A minibinder against a GIY-YIG domain-containing protein from Bacteroidaceae

An isoleucine on a loop, flanked by two aromatic residues, was the most distinctive feature of this site on the target, a GIY-YIG domain-containing protein from Bacteroidaceae. Facing it was a minibinder of 78 residues. Every structure and binding outcome described here came from computational prediction, and none was measured.

Target sequence: MEFYNCRLSVQYYQWVNINKAMKRELMFIKDFRPVYGYDKQIDNLEDDDLTDLPSKPGVYIIVSFKTKFIYPIGQSKVIYIGKTDNIQRRLKEHQRNLINAINDRFNECWHLDRYNYMRYHGAKVYYYTCRGYQESKDLESSIIESFYDRYGSIPVANGARSFRCVKD

Starting binder sequence: MSESKYKKLTAEELKEILREAGDLVIHDRKDELVLVVTDKKGNEERYVVPKSDKALMIVVEEAQKKLGAKGKLRVIDE

In silico complex, binder last:
């Protein structure tokens, strides 16, 4: 299992680096926000209509509206990097949980860290569709590794499970 | 020269200070962070963290994760 993932991870890592090198007219990922190669962005996850999103595997990156979070090296608006076998279903789940967290004005219920970050700092989403779920897993790992190399840590709302795909 | 509010912080001292924080405002400057820390009783103190001190920066990142998830964090880019 793990050596299969290592082989695919190397392949996707090279793909990401090639695309970064070839993108001269796009704003580089300053806050590790993809400005090239994403299929679509969602300007406000709380409010936007998600009915036209693809029911395909993919990777998504959730970004604050304004807040740049502090890392050992630099800062970034990235809240969370995730993957799914179904972009539309997963982002609708995130939207629902975000709305529930926003409506809990007195913090009477427990919410996952990512929804607390989203309700306090906003949530713009970039996503990429993939050909299959395995590709989404490998792409997510590659993006998180690149983020770790650049900032010295994983995104603020990602859990330890995401970190084990990033080499120590 | 600028010693009036200066105290040399260790990573452990800053960790304890931020563990007791009820609210944190981080002023993100070119070469330093200015932390405005409010405890749970409302007492406010300011601390300067040079960005060159990576041990202190790691402590700040850890506190940011906890307080940011509770809505007790602002980061002001200066």

That isoleucine, Ile70, lay in a target loop running from Thr67 to Gln75. In the starting model, the binder's strands met it with Ile26, Asp28, Leu33 and Val75. The binder's second helix lay against the same loop and also reached the target's Ser153, Val156 and a helical patch around Tyr117.

Changing the binder's aspartate 77 to methionine was predicted to weaken binding. Asp77, on the fourth strand, had formed a salt bridge with the target's Lys68. The mutant could not be placed reliably on the target, but a neutral methionine cannot pair with that charge, which may explain the loss. Aspartate stayed.

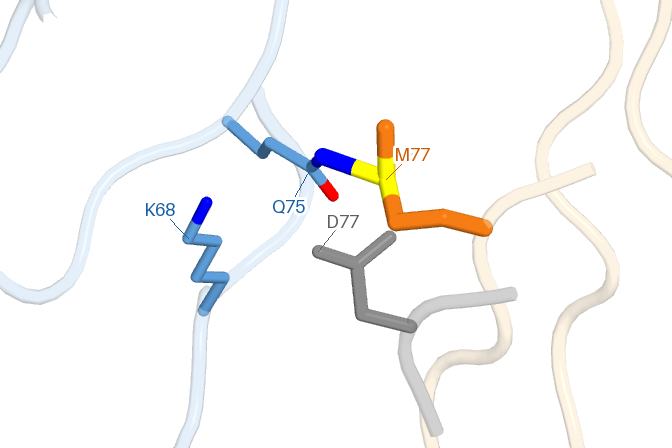
Aspartate 77 to methionine, with the old side chain in gray, the new one in orange and the target's Lys68 and Gln75 in blue. The close-ups each come from a single predicted structure, whose polar contacts are dashed; some don't hold up in repeat predictions, and the text doesn't count them.

Mutating lysine 70 to arginine, at the end of the binder's second helix, left predicted binding about the same. The lysine had only grazed the target's Tyr120, and arginine brushed both Tyr120 and Glu108. One long, positive side chain apparently served as well as another at this edge, and the mutation was not kept.

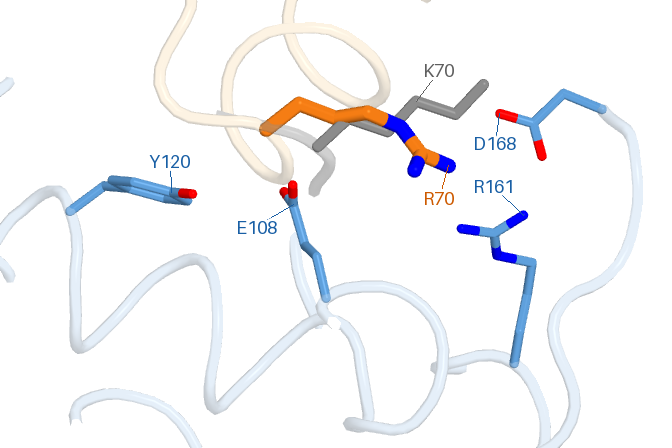
Lysine 70 to arginine, with the target's Glu108, Tyr120, Arg161 and Asp168.

Lysine 65 to tyrosine, in the same helix, weakened predicted binding. Lys65 had rested against the target's Val156 while its backbone hydrogen-bonded to the target's Tyr117. No dependable arrangement emerged for the mutant, which was dropped. Perhaps a rigid ring could not lie where the flexible lysine had.

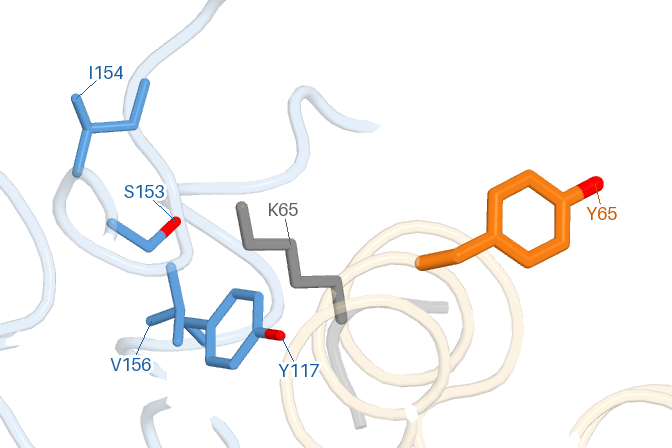
Lysine 65 to tyrosine, laid onto the earlier design's pose, with the target's Tyr117, Ser153, Ile154 and Val156.

Weaker binding was also predicted for methionine 57 to threonine, earlier in the binder's second helix. Met57 had made only glancing contact with the target's Ile70 and Tyr71, and the mutant's placement was uncertain, so the contacts explained little. Threonine is shorter and less suited to a helix, and either could have mattered. Methionine was retained.

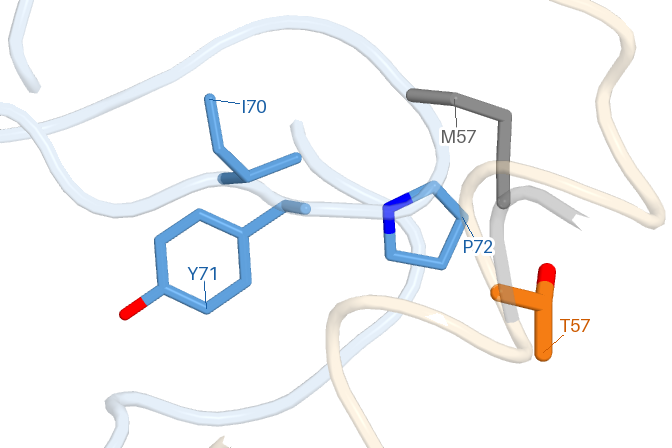
Methionine 57 to threonine, overlaid on the earlier pose, with the target's Ile70, Tyr71 and Pro72.

Taking the binder's lysine 70 to tryptophan was predicted to weaken binding. Lysine's light touch on the target's Tyr120 gave way to a complex too uncertain to interpret. Since arginine had been tolerated, this position seemed to prefer a flexible, charged side chain to a large ring. Lysine remained.

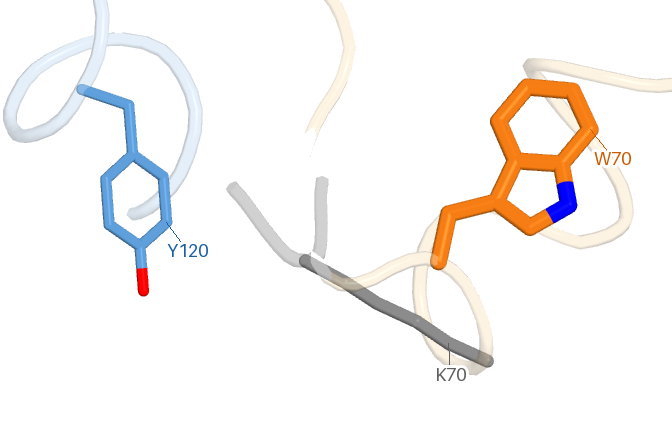
Lysine 70 to tryptophan, overlaid on the earlier pose, with the target's Tyr120.

On the binder's first strand, isoleucine 26 to methionine weakened computed binding. Ile26 had packed against the target's Ile70, whereas the mutant found no convincing position. A branched isoleucine suits a strand and offers a firm hydrophobic surface, which the more mobile methionine may have failed to supply. The starting sequence was still the best design so far.

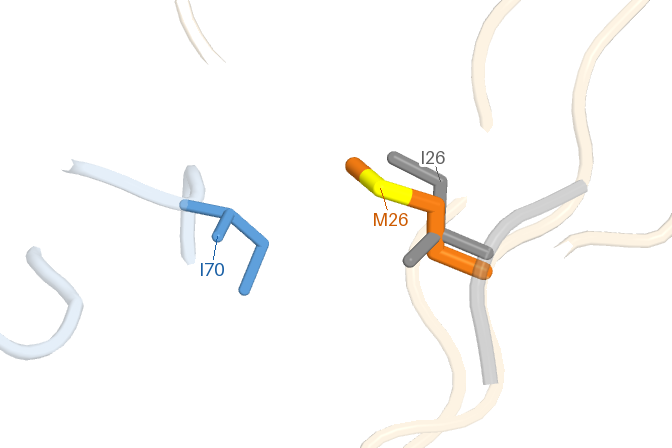
Isoleucine 26 to methionine, with the target's Ile70.

In the binder's second helix, glycine 68 to alanine was predicted to strengthen binding. Glycine had scarcely reached the target's Tyr117, Tyr120 and His121. Alanine nestled against the target's Phe69, Tyr117 and His121, and its backbone hydrogen-bonded to that histidine. The added methyl probably filled a small space among the rings, and may also have steadied the helix.

Elsewhere, the binder's Ile58 and Glu61 gained packing against the target's Pro72 and Tyr71, respectively. The binder's Asp28 lost contact with the target's Ile70, and its Gln64 lost a backbone hydrogen bond to the target's Tyr117. This mutant became the best design so far.

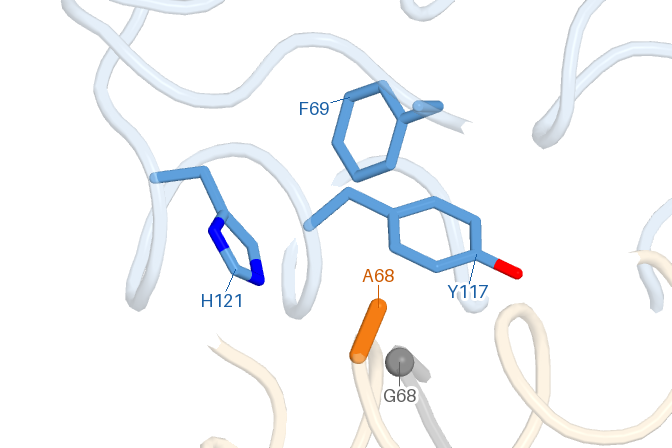
Glycine 68 to alanine, with the target's Phe69, Tyr117 and His121.

Glutamine 64 to arginine, a turn earlier in the binder's helix, was predicted to weaken binding greatly. Gln64 had lain against the target's Phe69 and Ile70 and hydrogen-bonded to the backbone of Ile70. The mutant gave no trustworthy complex and was set aside. A longer, positively charged side chain may have been unable to make that close approach to the loop.

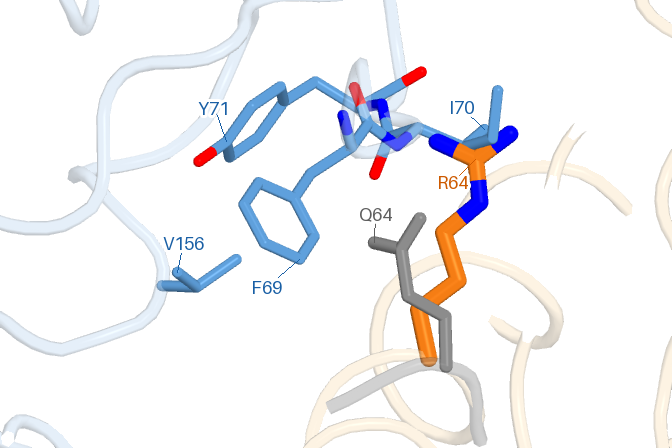
Glutamine 64 to arginine, overlaid on the earlier pose, with the target's Phe69, Ile70, Tyr71 and Val156.

With leucine 73 to tryptophan, on the binder's fourth strand, predicted binding weakened. In the best design so far, Leu73 only skimmed the target's Phe69 and His121, and the mutant's position could not be established. The bulky indole may have crowded the interface or the binder's own fold. Leucine was kept.

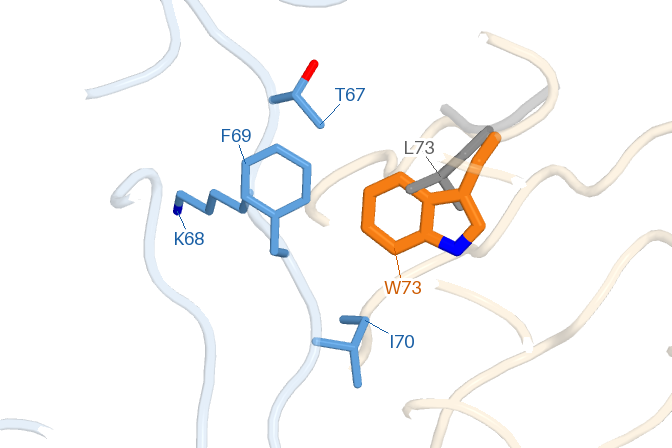
Leucine 73 to tryptophan, with the target's Thr67, Lys68, Phe69 and Ile70.

Changing the binder's glutamine 64 to isoleucine sharply weakened predicted binding. There was no reliable model to inspect, but an isoleucine side chain cannot reproduce glutamine's hydrogen bond to the backbone of the target's Ile70. Hydrophobic character alone seemed insufficient, even beside the target's Phe69, and glutamine stayed.

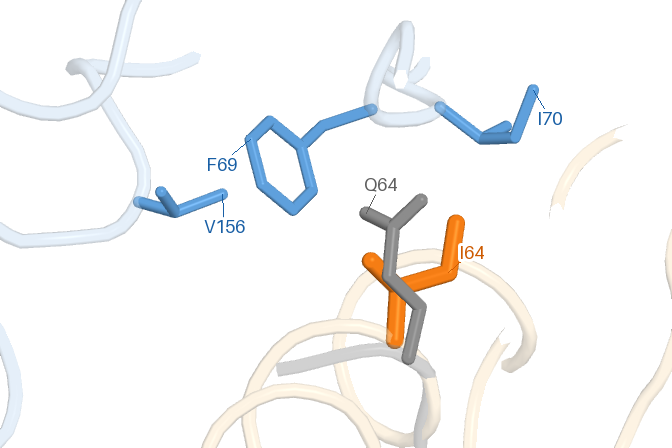
Glutamine 64 to isoleucine, overlaid on the earlier pose, with the target's Phe69, Ile70 and Val156.

Much weaker binding was predicted on mutating the binder's lysine 70 to phenylalanine. The mutant could not be positioned with confidence, and lysine's faint contact with the target's Tyr120 did not account for so large an effect. As with tryptophan, replacing a charge with an aromatic ring appeared unfavorable here. The mutation was discarded.

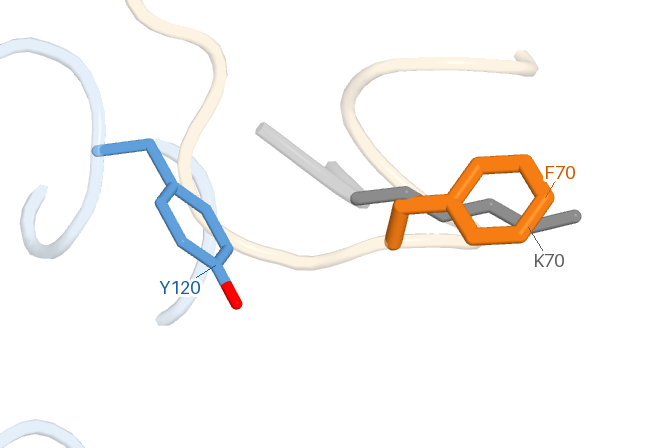
Lysine 70 to phenylalanine, overlaid on the earlier pose, with the target's Tyr120.

Glutamate 61 to phenylalanine, midway along the binder's second helix, was predicted to strengthen binding greatly. Glutamate had packed against the target's Tyr71 and Pro72 and hydrogen-bonded to its Ser153. Phenylalanine gave up that bond and packed against all three, while the binder's Asp28 regained contact with the target's Ile70. Aromatic rings sit well against proline and tyrosine, and this one probably also spared the cost of partly burying a charge. Phe61 joined Ala68 in the best design so far.

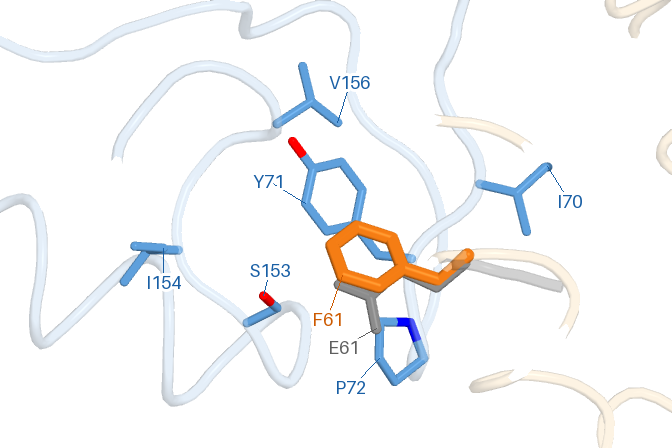
Glutamate 61 to phenylalanine, with the target's Ile70, Tyr71, Pro72, Ser153, Ile154 and Val156.

Back on the binder's fourth strand, aspartate 77 to tyrosine weakened modelled binding. Tyrosine lay against the target's Lys68 and hydrogen-bonded to its backbone, but the salt bridge was gone. Taken with the methionine mutant, this suggested that a small acidic side chain suited the position better than a large neutral one. Aspartate again remained.

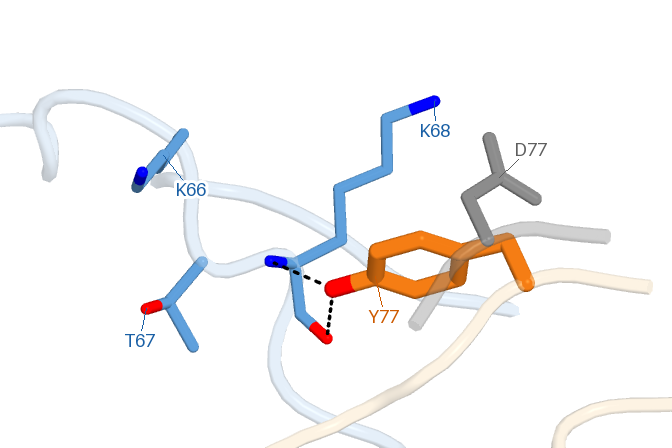
Aspartate 77 to tyrosine, with the target's Lys66, Thr67 and Lys68.

Predicted binding was essentially unchanged by mutating the binder's glutamine 64 to tryptophan. Tryptophan preserved both the packing against the target's Phe69 and Ile70 and the hydrogen bond to the Ile70 backbone, and it also reached the target's Val156. The binder's Ala68, however, lost its packing and hydrogen bond with the target's His121, so gain and loss may have cancelled. The mutation was not adopted, but it suggested that size alone had not been arginine's problem.

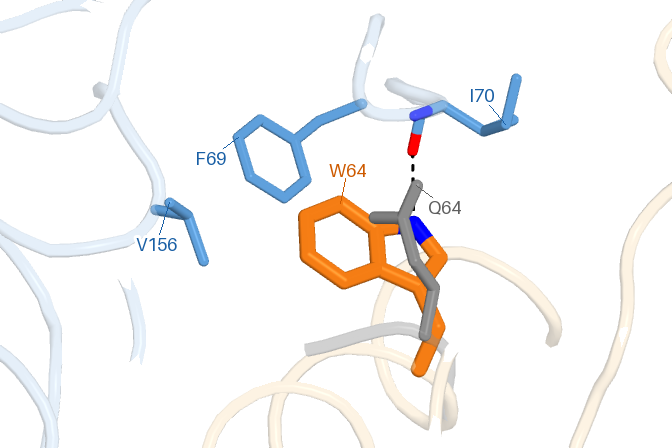
Glutamine 64 to tryptophan, with the target's Phe69, Ile70 and Val156.

In the loop after the binder's second helix, glycine 71 to valine was predicted to weaken binding severely. Both residues made only marginal contact with the target's Tyr120, but in the mutant the binder's Ala68 no longer packed against the target's His121. Glycine can adopt backbone angles that valine resists, so a strained turn may have disturbed the end of the helix. Glycine was retained.

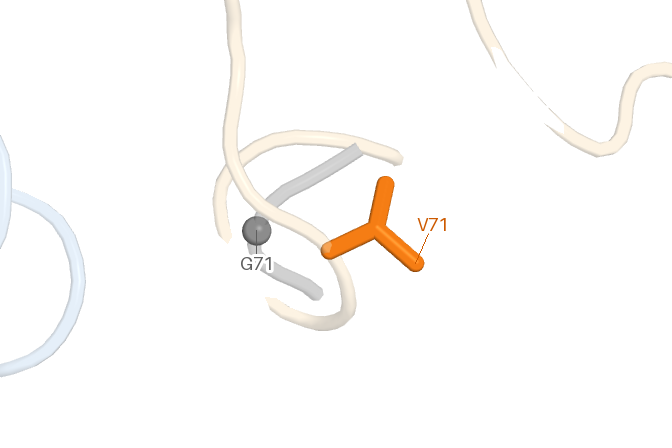
Glycine 71 to valine, with the old binder laid onto the new pose and no target residue near enough to be drawn.

Aspartate 28 to serine, on the binder's first strand, strengthened predicted binding. Aspartate had leaned on the target's Ile70, whereas serine hydrogen-bonded to the target's Gln75. The binder's Asp77 also gained a hydrogen bond to Gln75 and gave up its salt bridge with the target's Lys68, so that bridge was apparently replaceable. The benefit may have come from the new bonds, from removing a charge beside a hydrophobic residue, or from both. Ser28 was carried forward.

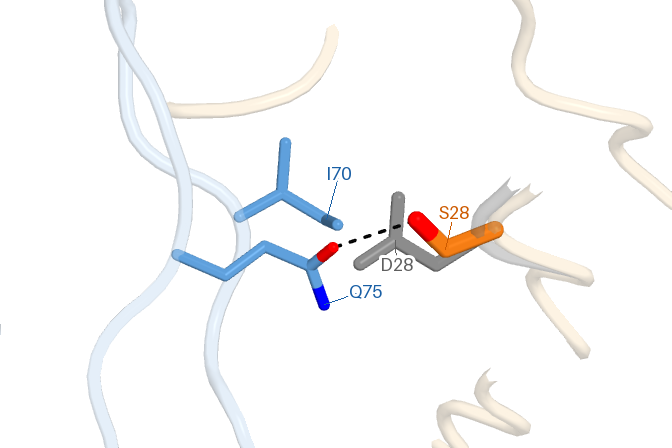
Aspartate 28 to serine, with the target's Ile70 and Gln75.

Changing the binder's glutamine 64 to glutamate made no appreciable difference to predicted binding. Glutamate, nearly identical in shape, held the same contacts with the target's Phe69 and Ile70, including the hydrogen bond to the backbone. That bond was common to every tolerated residue here and may have been the main requirement, although arginine and isoleucine had been tried before the binder carried Phe61. Glutamine was kept.

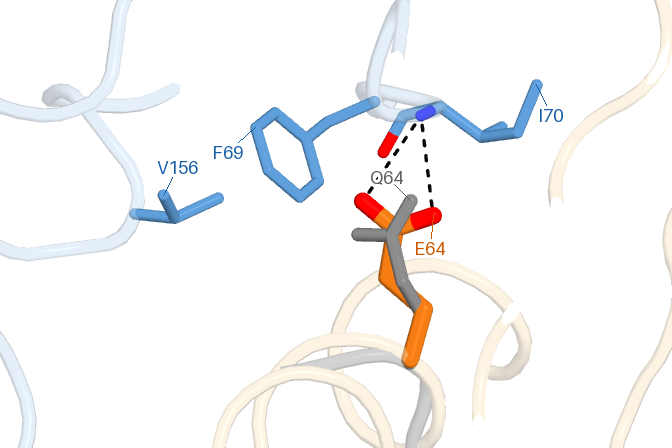
Glutamine 64 to glutamate, with the target's Phe69, Ile70 and Val156.

The best design overall combined glycine 68 to alanine, glutamate 61 to phenylalanine and aspartate 28 to serine. It was predicted to bind far more strongly than the starting design, and its interface was modelled with confidence.

Final binder sequence: MSESKYKKLTAEELKEILREAGDLVIHSRKDELVLVVTDKKGNEERYVVPKSDKALMIVVFEAQKKLAAKGKLRVIDE

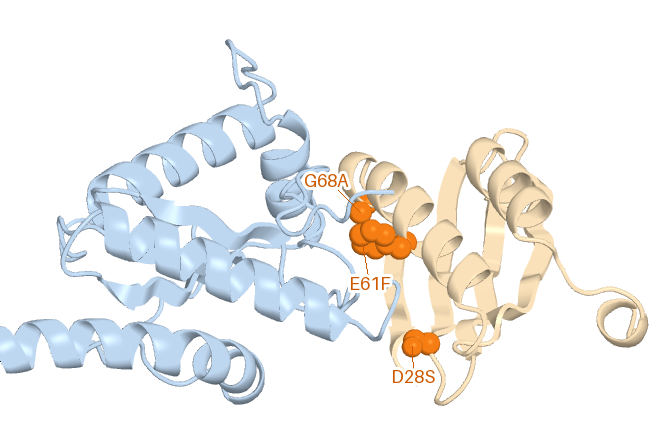
The whole final complex, with the target in pale blue, the binder in pale orange and the side chains that differ from the start as orange spheres.

The predictions favored a binder that surrounded the target's Phe69 to Pro72 stretch with well-fitted hydrophobic side chains. The binder's Ile26, Leu33 and Val60 enclosed the target's Ile70, its Met57 and Ile58 covered the target's Pro72, and its Leu73 met the target's Phe69. Along the binder's helix, the models preferred an aromatic ring at 61 against the target's Tyr71 and Pro72, a side chain at 64 able to pack while hydrogen-bonding to the loop's backbone, and a small alanine at 68 beside the target's Tyr117 and His121. Near the target's Gln75 they favored short polar residues, serine at binder position 28 and aspartate at 77.

On the binder, the predictions argued against aromatic replacements for the lysines at 65 and 70, arginine or isoleucine at 64, tryptophan at 73, large neutral residues at 77, methionine at 26 and threonine at 57. They also favored keeping glycine over valine in the turn at 71, even though it hardly met the target.